# Reading a minibinder's interface with glycine cleavage system H protein

The surface this binder covers is a patch of strand and loop, where exposed valines and a tyrosine lie between acidic side chains. It belongs to a crustacean glycine cleavage system H protein.

Target sequence: MTHNLVCVRRIFASIIQTKSLGRLQEQRRSFTASSFLAARLFTPKHEWVDIDGKIGTVGISDHAQQSLGDIVYCQLPNAGQELSQSGECGALESVKAASEVYSPVSGKVIEKNSACEDSPGLINTSCYGEGWLFKIELAKPEETKELMSEEKYLEFLATQE

Starting minibinder, 63 residues: DEELELVEAKIIKFIKRIKKAAKKLAKSGSSKGKKDDKKDIKKLMKTLRRLIRIYLELLLKQQ

Folding the sequences together gives this model.
């Protein structure tokens, strides 16, 4: 399904969603910004990070939430916790599966998304938007060079089918 | 059948986690520690209730 229209539409929907979540439209700077500038960086374990300055927002990919099914429980890192790149920092559980969450980058957790702990299904319905897991202040910005662009991640997924 | 068994196993697992969390709460010495432990138990209970609802809905579907 390398040329599947559904896959192409999900890429566009992700870009549009990122752009509509960009509350910066009022801050007058989207005239040169395209949706790819707000692009997420991905890990092979299906986490993403969206970096804005020194702060990264972390979540799981649409592929990951589909594989888990309906999520009924999540454990997220607490504010102040220091994480290492690829370090286990949380867990997601559905009826049929459990998956660890690994941090894409090293840093200190600023905030966890309590909405996901209250209603874990938010991760299923809005994994790239409201279903983010935690925010982290990057300690090592150079680590982002090791992460995949969204395009590379989609190529990675296609080779696994 | 297999779905019911998976949900039952998950329910049992969360009951065990709640029991462990309750023991932790009983040992907690500070008011902040007790507050955090109570939040943990509330979160586990919410998931348990969710799993029980799923289990009952599966049973009703078999009618």
């Amino acid at each position: 399904m390398t040329h599947n229209l559904v896959c192409v539409r999900r890429i566009f929907a992700s870009i549009i969603q990122t752009k509509s979540l960009g509350r910066l439209q009022e801050q007058r700077r989207s005239f040169t910004a395209s949706s790819f500038l707000a692009a997420r960086l991905f890990t092979p374990k299906h986490e993403w990070v969206d970096i804005d300055g020194k702060i990264g927002t972390v979540g799981i990919s649409d592929h990951a939430q589909q594989s888990l099914g309906d999520i009924v429980y999540c454990q997220l890192p607490n504010a102040g916790q220091e994480l290492s790149q690829s370090g286990e920092c949380g867990a997601l559980e559905s009826v049929k599966a459990a998956s660890e969450v690994y941090s894409p980058v090293s840093g200190k957790v600023i905030e966890k998304n309590s909405a996901c702990e209250d209603s874990p299904g938010l991760i299923n319905t809005s994994c790239y938007g409201e279903g983010w897991l935690f925010k982290i202040e990057l300690a090592k910005p150079e680590e982002t060079k090791e992460l995949m662009s969204e395009e590379k991640y989609l190529e990675f997924l296609a080779t696994q089918e | 059948d297999e779905e019911l068994e998976l949900v039952e196993a998950k329910i049992i697992k969360f009951i065990k986690r709640i029991k462990k969390a309750a023991k932790k709460l009983a040992k907690s010495g500070s008011s902040k520690g007790k507050k955090d432990d109570k939040k943990d138990i509330k979160k586990l209970m919410k998931t348990l209730r969710r799993l029980i609802r799923i289990y009952l809905e599966l049973l009703l579907k078999q009618q």

All structures and binding effects here are computed rather than measured, so they may be mistaken.

The binder's first helix faces target Glu93 and Val95; its second faces target Val72, Tyr73 and Glu117. Each trial mutates the incumbent, the best design so far. Target residues are always labelled as such; all others are the binder's.

## Trial 1

Q: Arg17 forms a salt bridge with target Glu93, Lys46 grazes target Asp118, and Arg50 hydrogen-bonds to target Val72's backbone. Would p.Arg17Ile, p.Lys46Pro and p.Arg50Glu hurt binding?

A: Yes, they are predicted to hurt badly. No reliable pose emerges. Proline probably disrupts the second helix, while glutamate brings negative charge toward an acidic surface.

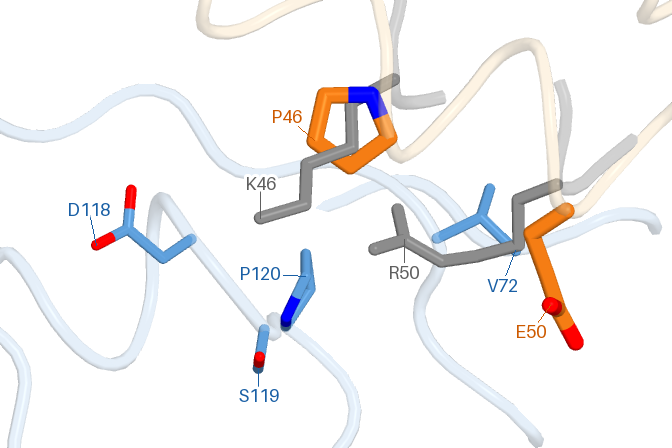
Mutations p.Arg50Glu and p.Lys46Pro overlaid on the incumbent's pose, with old side chains gray, new ones orange, and target Val72, Asp118 and Pro120 blue. The close-ups each come from a single predicted structure, whose polar contacts are dashed; the text counts only contacts that most of the models share.

## Trial 2

Q: On the second helix, Leu44 rests against target Tyr73, and Arg50 and Leu51 against target Val72. Are p.Leu44Ser, p.Arg50Tyr and p.Leu51Val a good idea or a bad one?

A: A bad idea; predicted binding drops sharply. The binder's placement becomes uncertain, perhaps because serine and valine cover less hydrophobic surface than leucine.

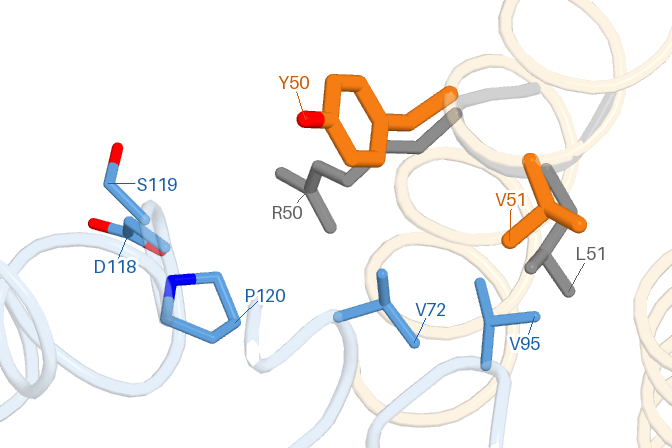
Mutations p.Arg50Tyr and p.Leu51Val overlaid on the incumbent's pose, near target Val72, Val95 and Asp118.

## Trial 3

Q: Leu6 brushes target Val95 and Lys96, while Thr47 and Arg50 hydrogen-bond to target Val72's backbone. Would a variant with p.Leu6Trp, p.Thr47Val and p.Arg50Glu bind better or worse?

A: Far worse than the incumbent, by prediction, with no dependable pose. Neither valine nor charged glutamate can donate a side-chain hydrogen bond, which may release that backbone.

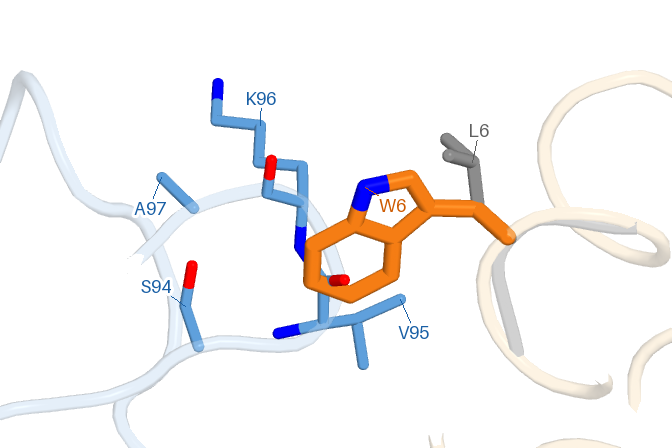
Mutation p.Leu6Trp overlaid on the incumbent's pose, near target Val95 and Lys96.

## Trial 4

Q: Phe14 lies against target Tyr73 and Glu93, Lys46 skims target Asp118, and Leu51 covers target Val72. Do p.Phe14Tyr, p.Lys46Arg and p.Leu51Tyr help or hurt?

A: They hurt predicted binding greatly, leaving the new contacts unclear. The tyrosines may bring bulk and polar hydroxyls where close nonpolar packing is preferred.

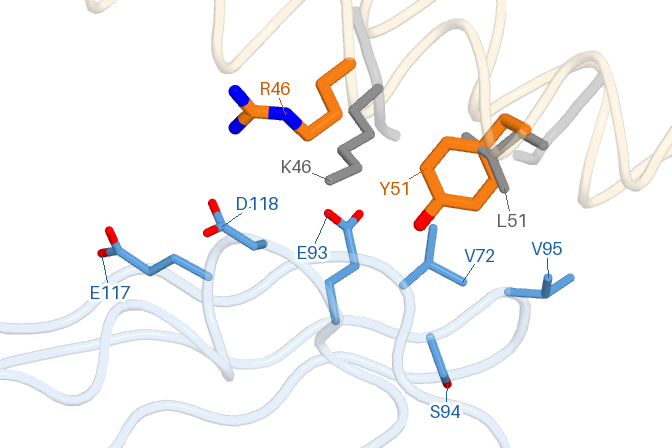
Mutations p.Leu51Tyr and p.Lys46Arg with target Val72, Val95 and Asp118.

## Trial 5

Q: On the first helix, Leu6 grazes target Val95 and Lys96, while Lys10 and Arg17 pair with target Glu93. Is the combination p.Leu6Lys, p.Lys10Glu and p.Arg17Gln beneficial, detrimental or neutral?

A: Strongly detrimental in the prediction. No convincing complex forms, plausibly because target Glu93 loses positive partners and faces a like charge instead.

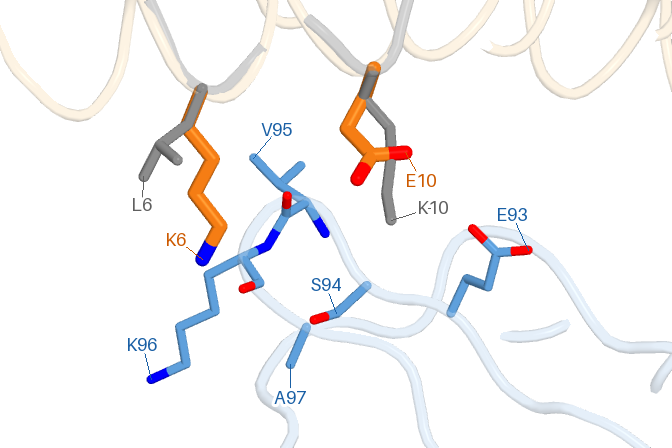
Mutations p.Lys10Glu and p.Leu6Lys overlaid on the incumbent's pose, near target Glu93, Val95 and Lys96.

## Trial 6

Q: Leu6 lightly touches target Val95, Phe14 meets target Tyr73, and Arg50 holds target Val72's backbone. Would p.Leu6His, p.Phe14Leu and p.Arg50Glu weaken the grip?

A: Yes, a large loss is predicted, and the pose is unresolved. Removing the aromatic ring at 14 and reversing the charge at 50 could both contribute.

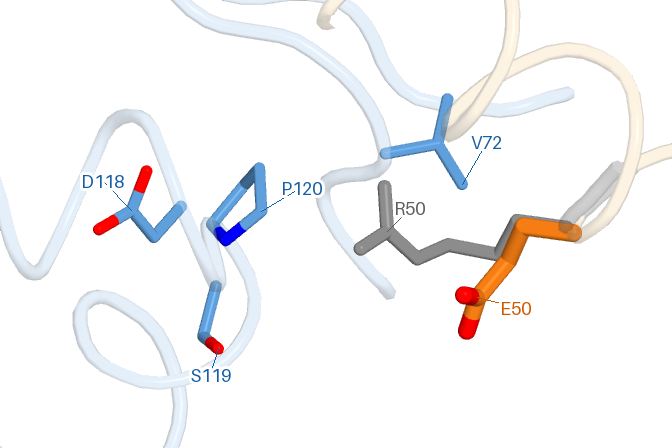
Mutation p.Arg50Glu overlaid on the incumbent's pose, near target Val72 and Asp118.

## Trial 7

Q: Phe14 and Lys43 touch target Tyr73; Lys43 also bonds to target Glu117 and target Cys74's backbone; Lys46 grazes target Asp118. Good idea or bad: p.Phe14Met, p.Lys43Gln and p.Lys46His?

A: Bad; expected affinity falls steeply, with no trustworthy placement. Flexible methionine may replace the flat ring poorly, though its effect is not isolated.

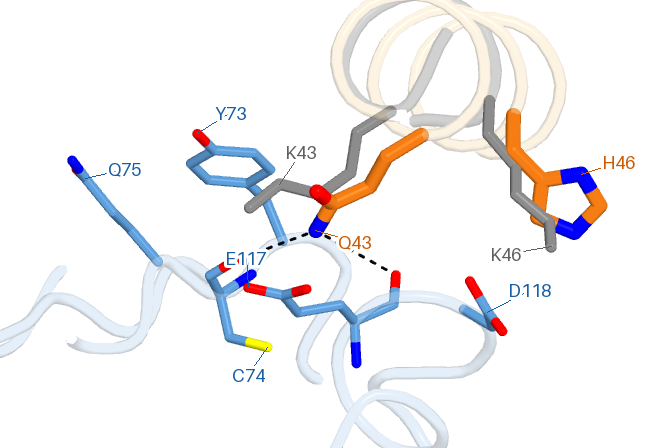
Mutations p.Lys43Gln and p.Lys46His with target Tyr73, Cys74, Glu117 and Asp118.

## Trial 8

Q: Leu6 skims target Lys96, Arg17 pairs with target Glu93, and Leu44 contacts target Tyr73. With p.Leu6Asn, p.Arg17His and p.Leu44Asp, would the design hold the target better or worse than the incumbent does?

A: Much worse, as modelled, and the contacts cannot be assigned. Aspartate is probably costly to bury against a ring, and shorter, mostly neutral histidine is a poor substitute for arginine.

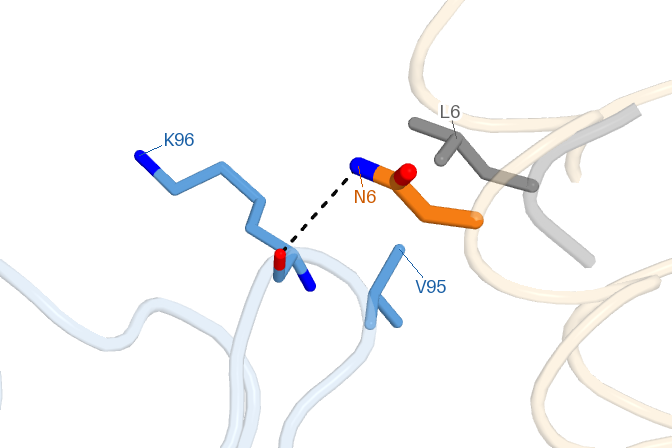
Mutation p.Leu6Asn with target Val95 and Lys96.

## Trial 9

Q: Phe14 and Leu44 both lean on target Tyr73, while Lys46 just reaches target Asp118. Do p.Phe14Arg, p.Leu44Met and p.Lys46Arg help or hurt?

A: They are predicted to hurt severely. No clear pose results, possibly because a charge at 14 spoils the nonpolar packing. The starting design remains the incumbent.

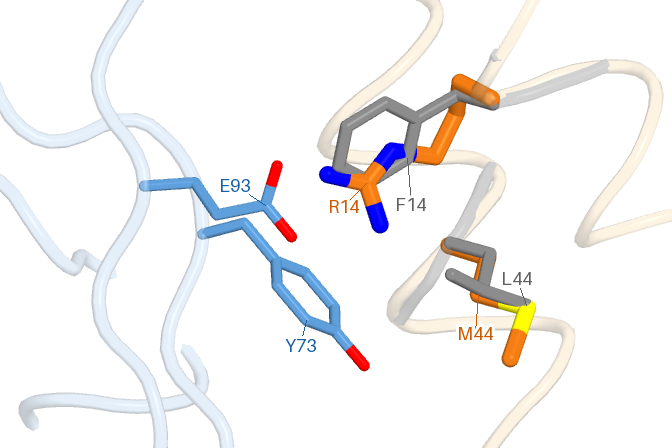
Mutations p.Phe14Arg and p.Leu44Met overlaid on the incumbent's pose, near target Tyr73 and Glu93.

## Trial 10

Q: On the second helix, Lys43 engages target Tyr73, Cys74 and Glu117, Leu44 touches target Tyr73, and Leu58 makes no lasting contact. Which label fits p.Lys43Met, p.Leu44Phe and p.Leu58Ala: beneficial, detrimental or neutral?

A: Beneficial, by prediction, and all three enter the incumbent. Met43 rests against target Glu117 without lysine's polar bonds, Phe44 meets target Tyr73, and Ala58 stays off the interface. Elsewhere, Lys13 gains a salt bridge to target Glu93, and Ile54 reaches target Val95. Aromatic packing may seat the helices better, but no single mutation can take the credit.

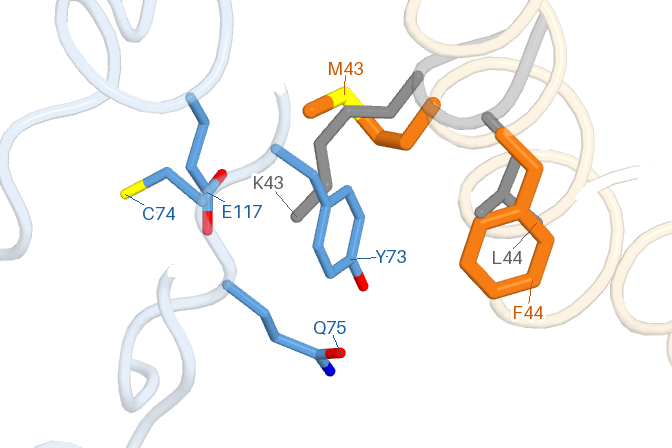
Mutations p.Lys43Met and p.Leu44Phe with target Tyr73, Cys74 and Glu117.

## Trial 11

Q: Lys10 engages target Glu93, Ser94 and Val95, Phe44 meets target Tyr73, and Thr47 bonds to target Val72's backbone. Would p.Lys10Asn, p.Phe44Trp and p.Thr47Ser hurt?

A: Yes, predicted binding suffers heavily, and the docking is uncertain. Asparagine lacks lysine's reach and charge, serine lacks threonine's methyl group, and tryptophan may be too large.

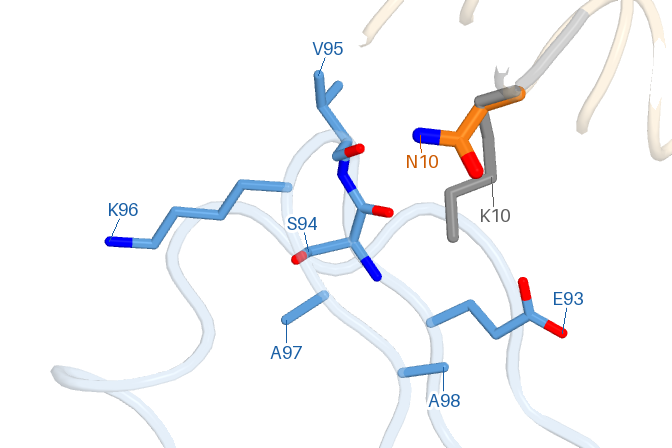
Mutation p.Lys10Asn overlaid on the incumbent's pose, near target Glu93, Ser94 and Val95.

## Trial 12

Q: Val7 touches target Val95, Phe44 covers target Tyr73, and Arg50 now bonds to the backbone of target Val72 and Asp118. Are p.Val7Leu, p.Phe44Asp and p.Arg50Thr a good idea?

A: No; computed binding plunges, without a settled pose. Aspartate again seems ill suited to the tyrosine, and threonine is probably too short to reach the backbone.

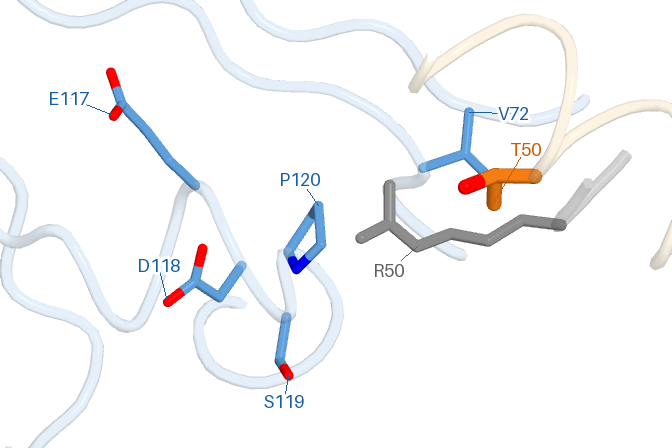
Mutation p.Arg50Thr with target Val72, Asp118 and Pro120.

## Trial 13

Q: Val7 contacts target Val95, Lys46 now forms a salt bridge with target Asp118, and Arg50 spans target Val72, Asp118 and Pro120. Would the variant carrying p.Val7Ile, p.Lys46Tyr and p.Arg50Trp bind the target better or worse than the incumbent?

A: Far worse, the prediction says, with no credible placement. Rigid tryptophan probably cannot reproduce arginine's hydrogen bonding.

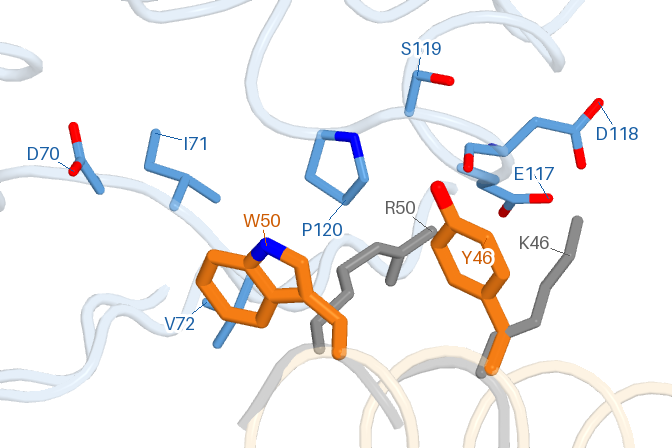
Mutations p.Arg50Trp and p.Lys46Tyr overlaid on the incumbent's pose, near target Val72, Asp118 and Pro120.

## Trial 14

Q: Arg17 pairs with target Glu93 and Lys46 with target Asp118, while Leu51 covers target Val72. Do p.Arg17Ser, p.Lys46Ala and p.Leu51Asp help or hurt?

A: They hurt modelled binding greatly, and the interface is undefined. Likely causes are a carboxylate facing valine and the loss of Arg17's charge.

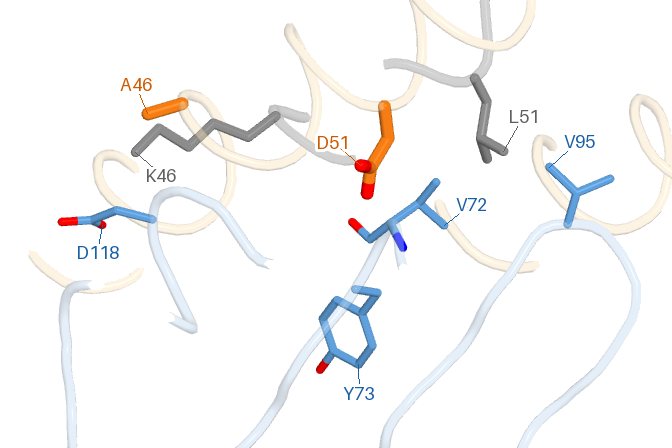
Mutations p.Leu51Asp and p.Lys46Ala overlaid on the incumbent's pose, near target Val72 and Asp118.

## Trial 15

Q: On the second helix, Gly33 and Leu60 have no regular target partner, while Lys46 pairs with target Asp118. Are p.Gly33Arg, p.Lys46Asn and p.Leu60Arg beneficial, detrimental or neutral?

A: Beneficial, as computed, and this variant becomes the incumbent. None of the new side chains holds a target contact, so contacts do not explain the gain. Replacing glycine may steady the helix, and added positive charge may suit the acidic patch. The salt bridge at 46 appears dispensable.

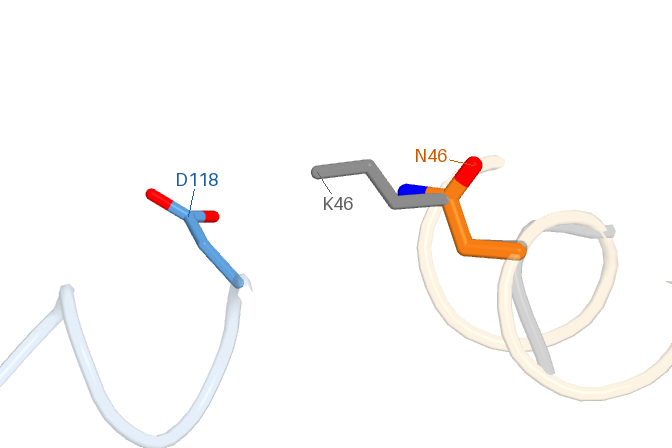
Mutation p.Lys46Asn with target Asp118.

## Trial 16

Q: Val7 meets target Val95, Lys24 lies off the interface, and Arg50 bonds to the backbone of target Val72 and Asp118. Would p.Val7Leu, p.Lys24Glu and p.Arg50Thr hurt?

A: Yes, they are predicted to hurt. Leu7 still meets target Val95, but Ile54 loses it. Glu24 makes no stable contact, and Thr50 only grazes target Val72. The missing backbone hydrogen bonds are a likely cause.

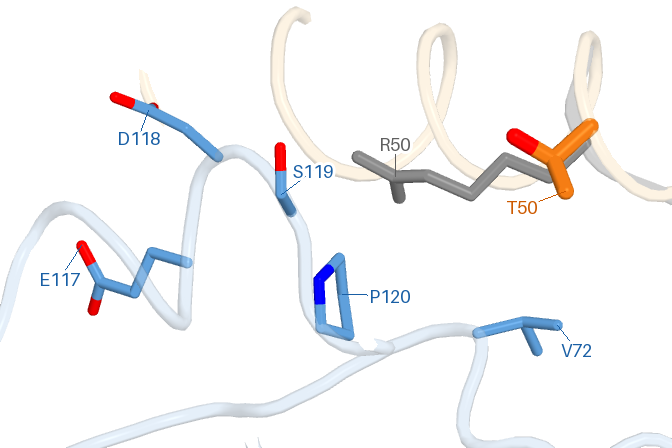
Mutation p.Arg50Thr with target Val72, Asp118 and Pro120.

## Trial 17

Q: Phe14, Leu51 and Ile54 sit against target Tyr73, Val72 and Val95, respectively. Good idea or bad: p.Phe14Ala, p.Leu51Phe and p.Ile54Phe?

A: Bad; predicted affinity drops a long way, and no pose is reliable. Alanine may leave a hollow beside the tyrosine while the new rings crowd the valines.

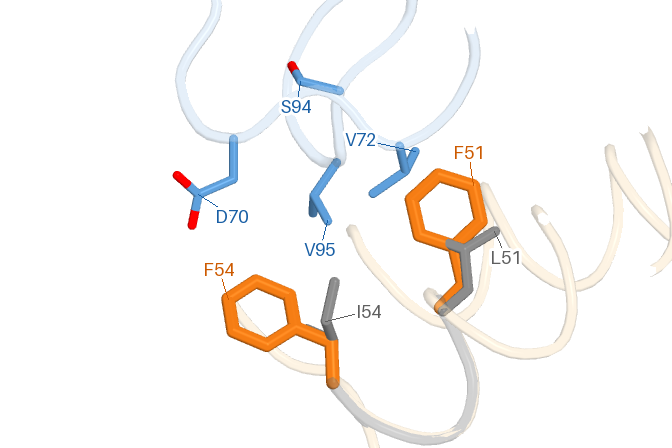
Mutations p.Leu51Phe and p.Ile54Phe overlaid on the incumbent's pose, near target Val72 and Val95.

## Trial 18

Q: Leu6 brushes target Val95 and Lys96, Phe44 meets target Tyr73, and Leu51 covers target Val72. Would a variant with p.Leu6Phe, p.Phe44Leu and p.Leu51Phe bind better or worse?

A: Much worse, by prediction, with its position in doubt. The starting design tolerates Leu44, so suspicion falls more on the added rings, particularly at 51.

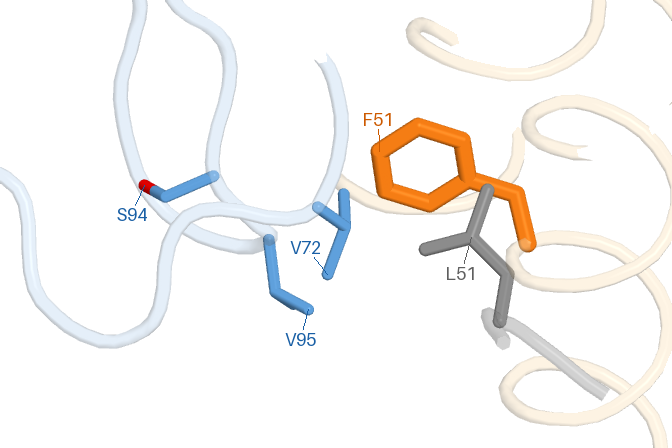
Mutation p.Leu51Phe with target Val72, Ser94 and Val95.

## Trial 19

Q: Lys13 pairs with target Glu93, and Asp37 has no steady partner. Lys39 pairs with target Glu117 but sits near the like charge of target Lys112. Do p.Lys13Leu, p.Asp37Leu and p.Lys39His help or hurt?

A: They help predicted binding, and all are kept. His39 hydrogen-bonds to target Glu117, Leu13 only skims target Glu93, and Leu37 stays off the interface. Phe14 loses its packing with target Glu93, and Met43 with target Tyr73. Less repulsion from target Lys112 may outweigh these losses, and leucine favors a helix more than aspartate does, but the contributions cannot be separated.

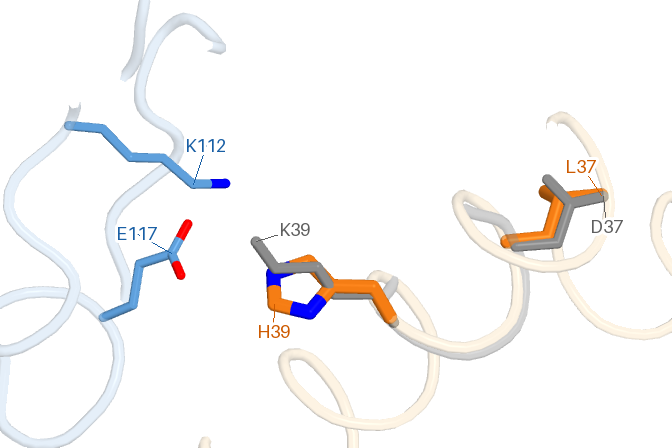
Mutations p.Lys39His and p.Asp37Leu with target Lys112 and Glu117.

## What this target wants

The best design carries the mutations of trials 10, 15 and 19, and is predicted to bind far better than the start, with a confidently modelled interface.

Final sequence: DEELELVEAKIILFIKRIKKAAKKLAKSGSSKRKKDLKHDIKMFMNTLRRLIRIYLEALRKQQ

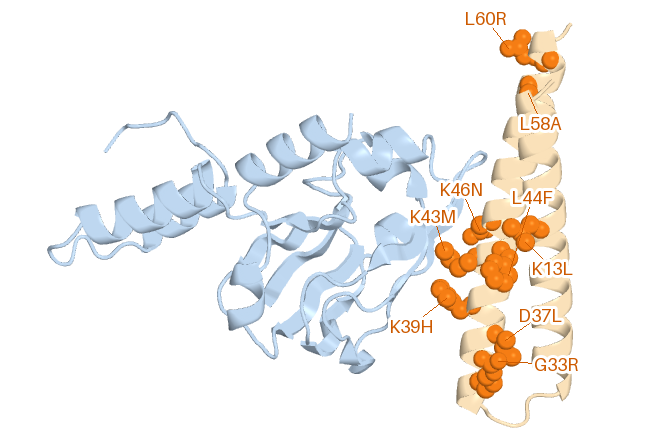
The final complex, with the target pale blue, the binder pale orange, and side chains that differ from the start as orange spheres.

Because mutations always come in groups, preferences at single positions are inferences. The predictions favor a nonpolar center: Phe14 and Phe44 against target Tyr73, Leu51 against target Val72, and Val7 and Ile54 against target Val95. Phenyl rings appear to suit the tyrosine, and aliphatic side chains the valines.

Around that center, they favor long positive side chains, Lys10 and Arg17, for target Glu93, and hydrogen-bond donors, Thr47 and Arg50, for target Val72's backbone. Arg50 also reaches target Asp118's backbone, and every variant replacing it fares worse. The rim is more permissive: Leu6 rests on target Lys96, His39 and Met43 serve target Glu117, and the lysines at 13, 39, 43 and 46 all appear replaceable.

The predictions argue against acidic residues at binder positions 10, 44, 50 and 51, bulky rings at 50 and 51, and giving up Phe14 or the side chains that hold target Val72's backbone.